# Fitting a minibinder to molybdopterin synthase

The binder covers a patch of helices, strands and loops on the catalytic subunit of molybdopterin synthase from Alcanivorax. This surface combines aromatic and aliphatic side chains with a few charged ones.

Target sequence: MAVTGAALEPAAPTDWLRDQGLSGAVVQFNGQVRDEQGRVEALHLEHYPGMTETVLRTIVERAADKWQLNGVWVVHRIGTMAVAEDIVQVAVSASHRQDAFAACAFIMDLLKTRAPFWKKELINGHWVWVQARQSDAEAADAWL

Starting 64-residue minibinder: SEVERLARREYATAREIGKEDEALQRLWEARLREALDSAESPKERVARARMMLRAVELVHDGHQ

Predicted complex (target, then binder):
């Protein structure tokens, strides 16, 4: 798992999980920058080095405690990203599809609310900080 | 204030983590200070304090 300023390679999670050589299900989530009907020009993410990585590791470890997983890929981008660029990749391999789906959802729900990423959107030439959504907090709390 | 209340809880939780990992406690304390110092508005200070508290609480619960 990693936090990077570099562009994410779309096939990297699939290729990495295929190299694990395990049968079963693979679920991959890609979060991308949305343009919101042309309103959003760019996304910018900041994070707190050391803290972010510790939180991501904790989330992955909890997922591995809750389900039998064959492999987990979590990579999150930081910095300035254009519309449609990949922000985050979460991919899970498990013997059974229900576990792969559940673990992927668990990781994303916790990541969105507990990882210390600060995001702002460029709208009409101005950076605007994005507020956390209550529905994201409720989804994360349901897992805990 | 709300920021002070959230910061006190974060420091307390970081102190619990520090019983097993003093370096990690120091990291959490330093990052909270950085987050609050770099905030551009009172609203942002509260949001950052809340986020940092949620982050440290997740890590602390994961060590239980």

All structures and binding outcomes here are computed predictions, not assay results. Each mutant is built on the current lead, initially the starting design, and swaps always name binder residues.

## The central contacts of helices 2 and 3

The first mutant is p.Glu34Val/p.Ala35Leu/p.Met51Tyr. On binder helix 2, Glu34 has no lasting contact and Ala35 meets target Tyr48; on helix 3, Met51 lies against target Pro116 and Trp118. The triple substitution greatly reduces predicted affinity. No reliable complex emerges. The larger side chains may crowd the interface, but no swap can be singled out.

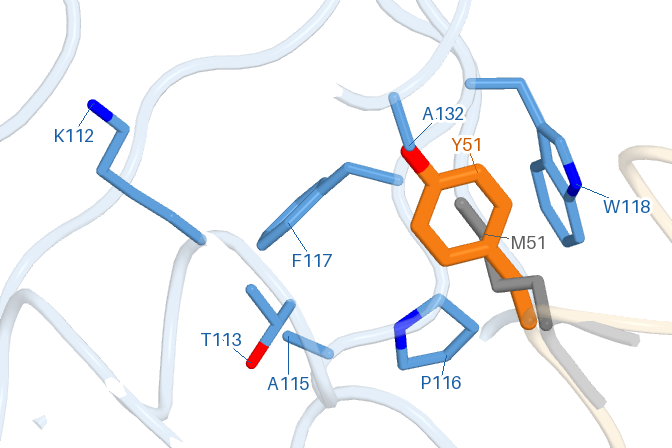
The p.Met51Tyr swap, old side chain gray and new orange, with target residues including Pro116 and Trp118 in blue. Here and below, any dashes link polar atoms that lie close in one sampled model; the text goes by what most predictions agree on, which may be fewer bonds.

In p.Trp28Phe/p.Ala55Trp/p.Val59Tyr, binder Trp28 starts against target Met51, binder Ala55 grazes target Met51, Val55, Arg114 and Pro116, and binder Val59 rests on target Thr54 and Val55. The computed binding call is a large loss. The binder has no dependable placement, perhaps because helix 3 lacks room for the added rings.

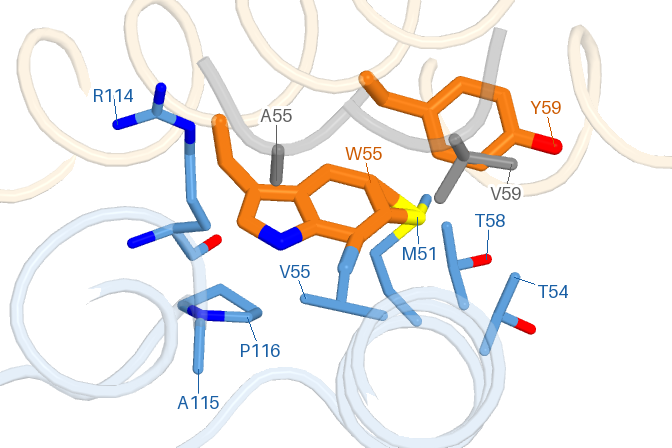
The p.Ala55Trp/p.Val59Tyr swaps beside target Thr54, Val55 and Pro116.

The mutant p.Ala35Glu/p.Arg54Asp/p.Val59Leu alters the contacts with target Tyr48, Thr54 and Val55, and replaces binder Arg54, which leans on the like-charged target Arg114. Against the target, it makes for a far worse predicted binder. Its docking is uncertain, so any relief of charge repulsion is apparently outweighed.

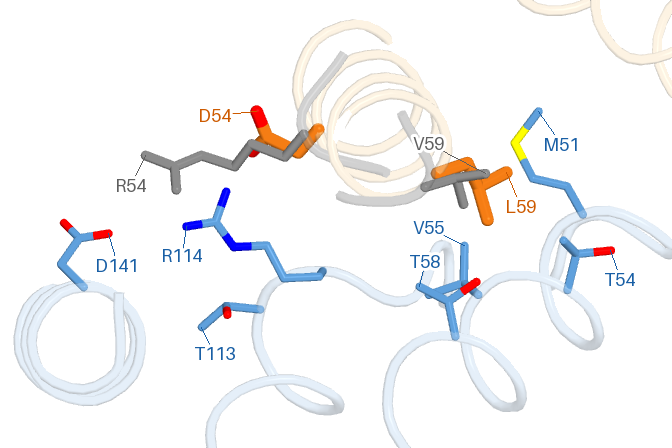
The p.Arg54Asp/p.Val59Leu swaps near target Arg114, Thr54 and Val55.

Next is p.Arg48Phe/p.Met51Tyr/p.Leu58Asp. Besides binder Met51, it replaces Arg48, which hydrogen-bonds to target Tyr48 and lies on Trp118, and binder Leu58, which contacts target Ile59 and Arg114. Modelled binding deteriorates sharply versus the current lead. No trustworthy structure remains to apportion the loss.

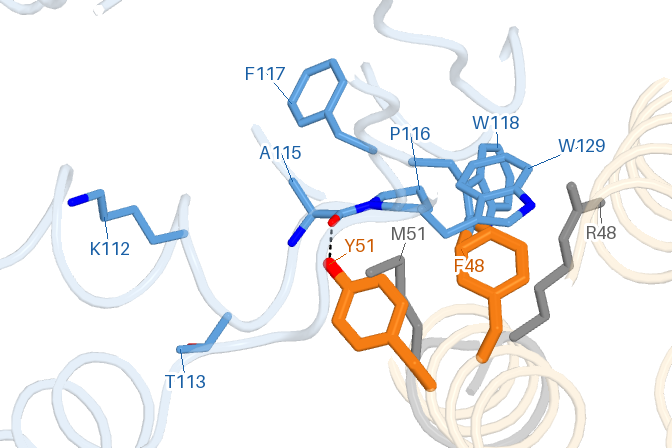
The p.Arg48Phe/p.Met51Tyr swaps with target Pro116, Trp118 and Trp129.

## The far end of helix 3

The swap p.Val59Thr exchanges a methyl for a hydroxyl where the binder meets target Thr54 and Val55. Compared with the current lead, this mutant shows a large loss of predicted affinity and no settled binding mode. Threonine resembles valine in shape, so nonpolar character probably matters here.

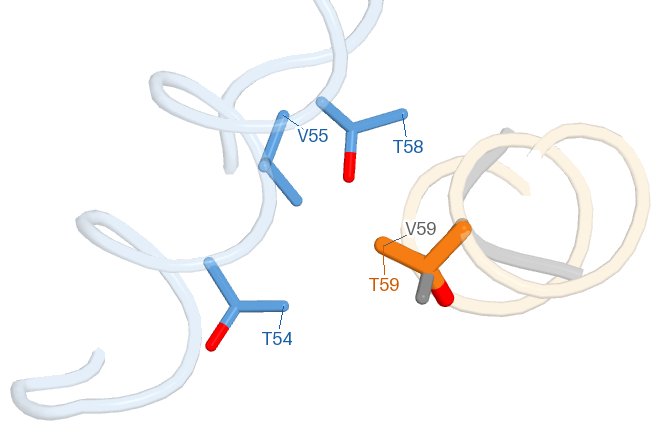
The p.Val59Thr swap facing target Thr54, Val55 and Thr58.

Taken alone, p.Leu58Asp replaces the leucine that touches target Ile59 and Arg114 and whose backbone hydrogen-bonds to target Arg62. The substitution strongly reduces computed affinity, leaving no credible complex. Nearby arginines might seem to invite an acid, but greasy contact is likely worth more.

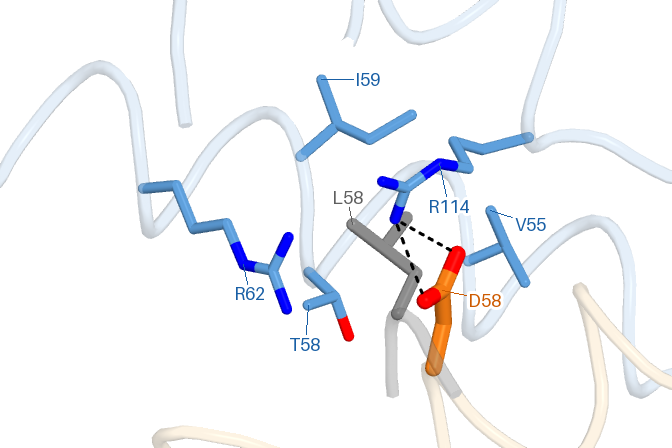
The p.Leu58Asp swap among target Ile59, Arg62 and Arg114.

With p.Ala55Ser, a hydroxyl joins the small side chain that brushes target Met51, Val55, Arg114 and Pro116. The predicted binding call is essentially no change. The serine hydrogen-bonds to the backbone of target Arg114, perhaps just repaying the cost of shedding water. The current lead keeps alanine.

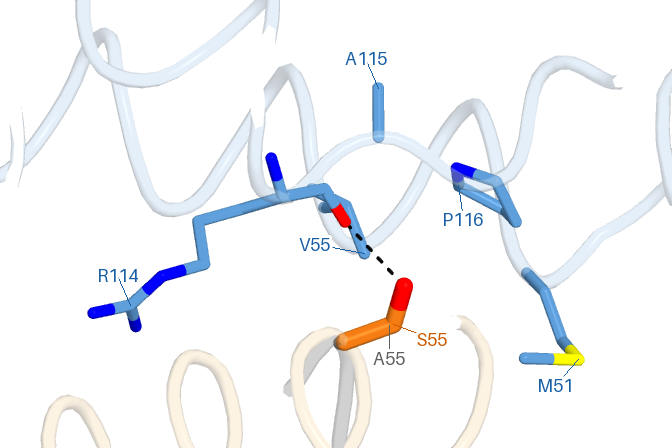
The p.Ala55Ser swap near target Arg114 and Pro116.

## The target's loops and aromatic side chains

In p.Arg31Pro/p.Glu44Thr/p.Asp61Thr, the outgoing Arg31 spans target Tyr48, Pro49 and Met51 and hydrogen-bonds to the Pro49 backbone. Binder Glu44 touches and hydrogen-bonds to target Trp129, while binder Asp61 skims target Arg62. The combination makes for a worse binder in prediction.

Binder Pro31 retains only target Tyr48, Thr44 meets target Trp118, and Thr61 hydrogen-bonds to target Arg62. Binder Leu27 gains target Thr54, while binder Ala35 loses target Tyr48. Losing the original hydrogen bonds may contribute, as may proline's tendency to distort helices.

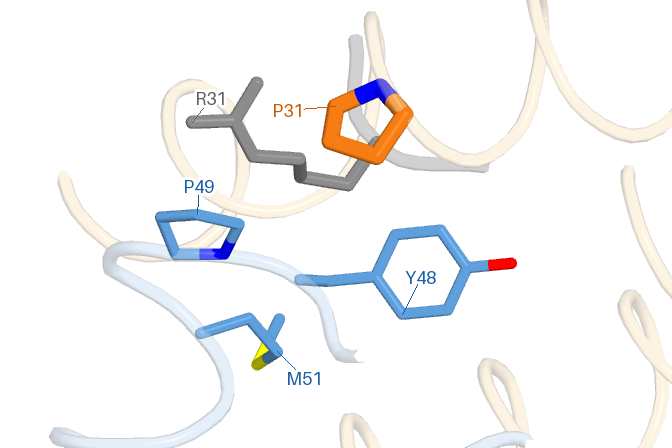
The p.Arg31Pro swap by target Tyr48, Pro49 and Met51.

The mutant p.Arg31Lys/p.Arg54Asp/p.Ala55Met changes that same loop-binding arginine, together with two neighbours of target Arg114. Expected binding deteriorates steeply versus the current lead. The binder cannot be placed reliably, and the cause stays unresolved.

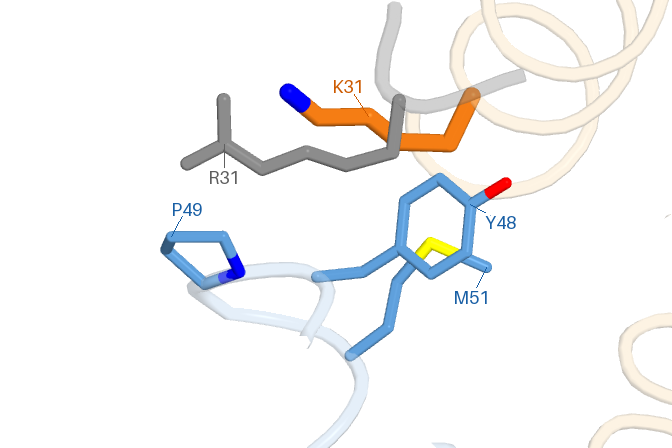
The p.Arg31Lys swap alongside target Tyr48, Pro49 and Met51.

The swap p.Met51Phe puts a ring where the binder's methionine meets target Pro116 and Trp118. Relative to the current lead, it shows a large loss of modelled affinity, with no convincing bound arrangement. A flexible chain probably fits where a rigid ring cannot, consistent with both mutants carrying tyrosine here.

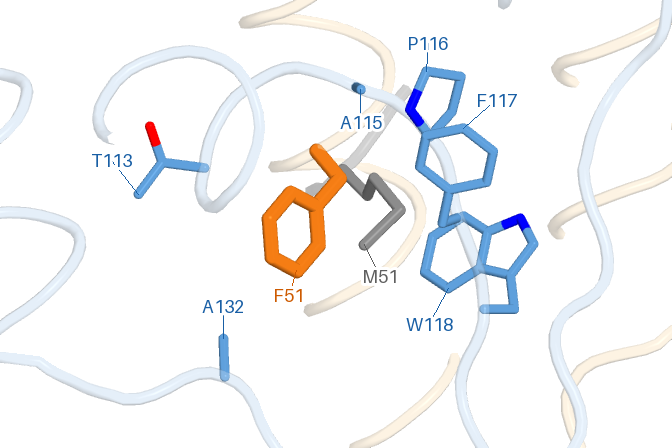
The p.Met51Phe swap against target Pro116, Phe117 and Trp118.

In p.Arg48Met, an uncharged chain replaces the arginine that hydrogen-bonds to target Tyr48 and rests on Trp118. The substitution greatly reduces predicted affinity, and docking becomes uncertain. Arginine's polar, charged tip seems important, and neither methionine nor the earlier phenylalanine supplies one. The starting design remains the current lead.

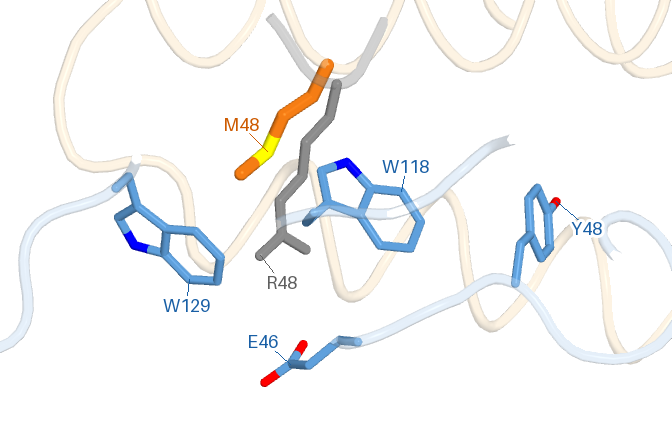
The p.Arg48Met swap with target Glu46, Tyr48 and Trp118.

The swap p.Lys43Glu reverses a charge early in helix 3, where lysine just reaches target Gln131. The computed binding call is a large gain, and this mutant becomes the current lead. Binder Glu43 only grazes target Trp129, but binder Arg48 gains a salt bridge to target Glu46. The benefit may therefore be indirect, with the altered local charge helping to position that arginine.

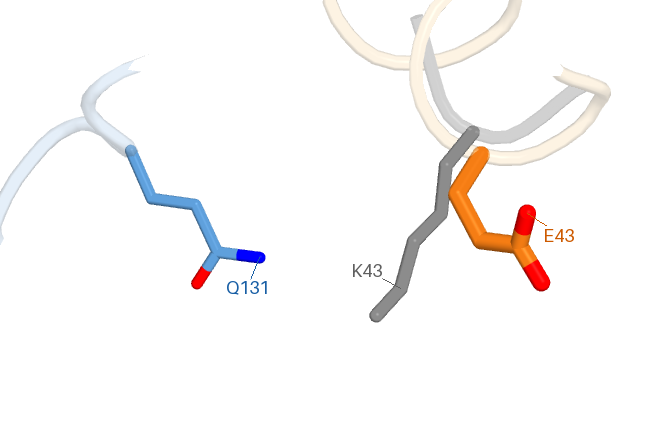
The p.Lys43Glu swap near target Gln131.

On this background, p.Ala47Lys lengthens a helix 3 side chain nestled against target Trp118 and Trp129. It makes for a far worse predicted binder and is dropped. The lysine hydrogen-bonds to the backbone of target Val130, and binder Met51 trades target Tyr48 for Phe117. Binder Arg48 loses its hydrogen bond to target Tyr48, and binder Glu44 leaves target Trp118. The extra bulk likely displaces its neighbours.

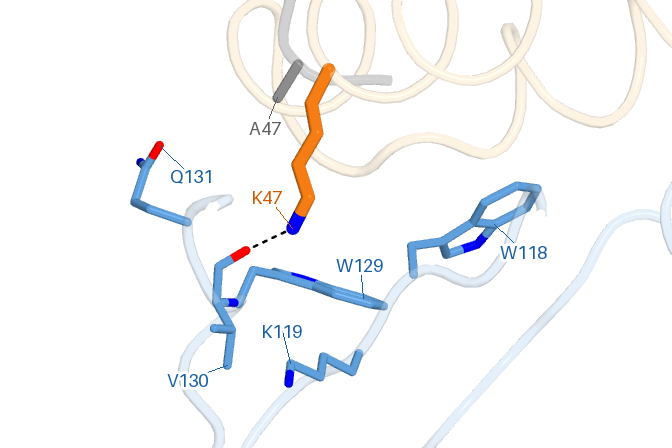
The p.Ala47Lys swap beside target Trp118, Trp129 and Val130.

## Along the target helix from Met51 to Arg62

The swap p.Trp28Phe, seen earlier in combination, shrinks the helix 2 ring that sits on target Met51. Predicted binding improves over the current lead, and the swap is carried forward with p.Lys43Glu. Phenylalanine keeps target Met51 and adds Thr54, suggesting a better fit. The earlier loss thus probably arose from the accompanying swaps.

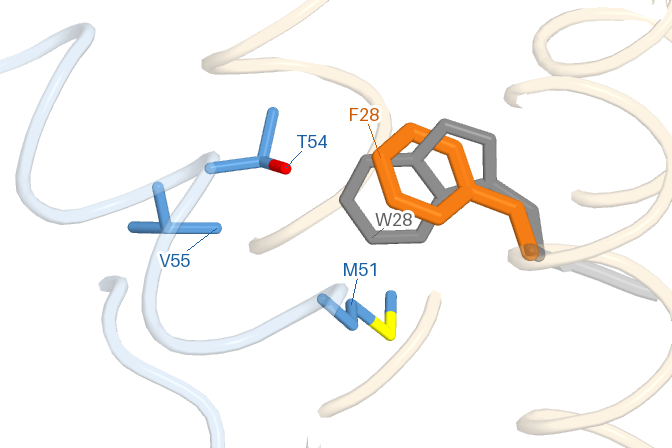
The p.Trp28Phe swap over target Met51, Thr54 and Val55.

In p.Leu27Met/p.Phe28Thr/p.Arg54Leu, the outgoing residues lie, respectively, on target Gly50, on target Met51 and Thr54, and near target Arg114. Compared with the current lead, the mutant shows a large loss of expected affinity and is set aside. No dependable complex forms in the model. Removing the ring is a plausible cause, though it is not isolated.

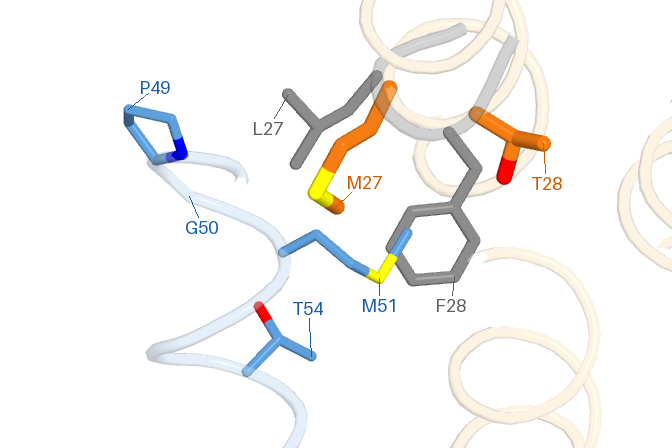
The p.Leu27Met/p.Phe28Thr swaps by target Gly50, Met51 and Thr54.

The mutant p.Ala7Val/p.Val56Ala/p.Leu58Phe changes binder Ala7, which lacks a stable target contact, Val56, which brushes target Met51, and binder Leu58, on target Ile59 and Arg114. The substitutions sharply reduce predicted affinity and are not kept.

Binder Val7 stays off the interface, Ala56 meets target Met51, and binder Phe58 spreads over target Val55, Thr58, Ile59, Arg62, Leu110 and Arg114. Binder Glu10 and Ile17 reach target Tyr48 and Met51, respectively. However, binder Leu24 and Phe28 leave target Thr54, and binder Arg31 loses its hydrogen bond to target Pro49. The binder may have shifted, gaining contacts at the expense of helix 2.

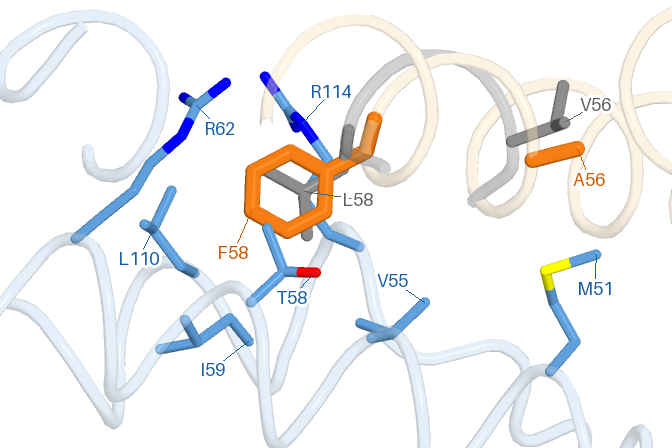
The p.Val56Ala/p.Leu58Phe swaps with target Met51, Ile59, Leu110 and Arg114.

In p.Glu10Phe/p.Ser38Lys/p.Gly62Ala, Glu10 on binder helix 1 initially skims target Met51, binder Ser38 has no persistent contact, and binder Gly62 lightly touches target Thr58 and Arg62. The predicted binding call is a gain, and all three swaps are kept. Binder Phe10 settles on target Met51, binder Ala62 rests on target Arg62, and binder Lys38 grazes target Glu46 and Tyr48. Added nonpolar contact and alanine's preference for helices may both help, but their shares are unknown.

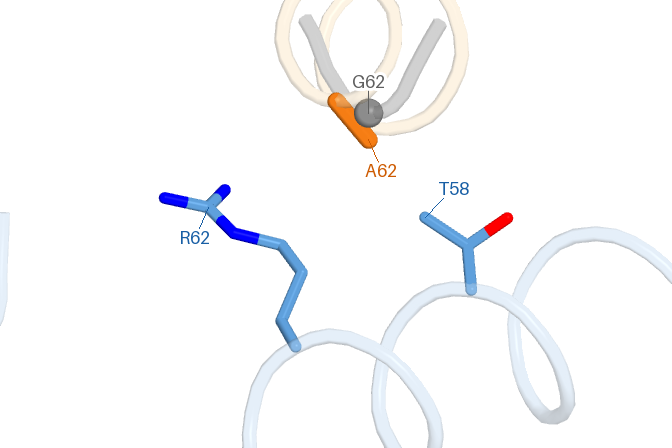
The p.Gly62Ala swap next to target Thr58 and Arg62.

## The whole interface

The best design overall carries p.Glu10Phe/p.Trp28Phe/p.Ser38Lys/p.Lys43Glu/p.Gly62Ala. It is predicted to bind far better than the start, with a confidently modelled interface.

Final sequence: SEVERLARRFYATAREIGKEDEALQRLFEARLREALDKAESPEERVARARMMLRAVELVHDAHQ

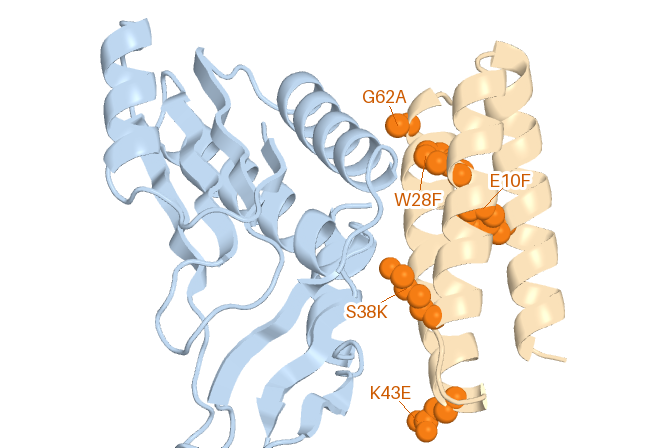
The final complex, target pale blue and binder pale orange, with side chains that differ from the start as orange spheres.

On binder helix 3, the predictions favor Arg48 for target Glu46 and Tyr48, a flexible Met51 for target Pro116 and Trp118, and aliphatic Leu58 and Val59 against the target's helices. They prefer a small residue at binder position 47, accept alanine or serine at 55, and favor glutamate over lysine at 43.

On helix 2, they favor phenylalanine at 28 against target Met51 and Thr54. Support for keeping binder Arg31, and for adding Phe10, Lys38 and Ala62, comes only from combined swaps. The predictions argue against a ring at binder position 51, polar residues at 58 or 59, a nonpolar one at 48, and a long charged chain at 47.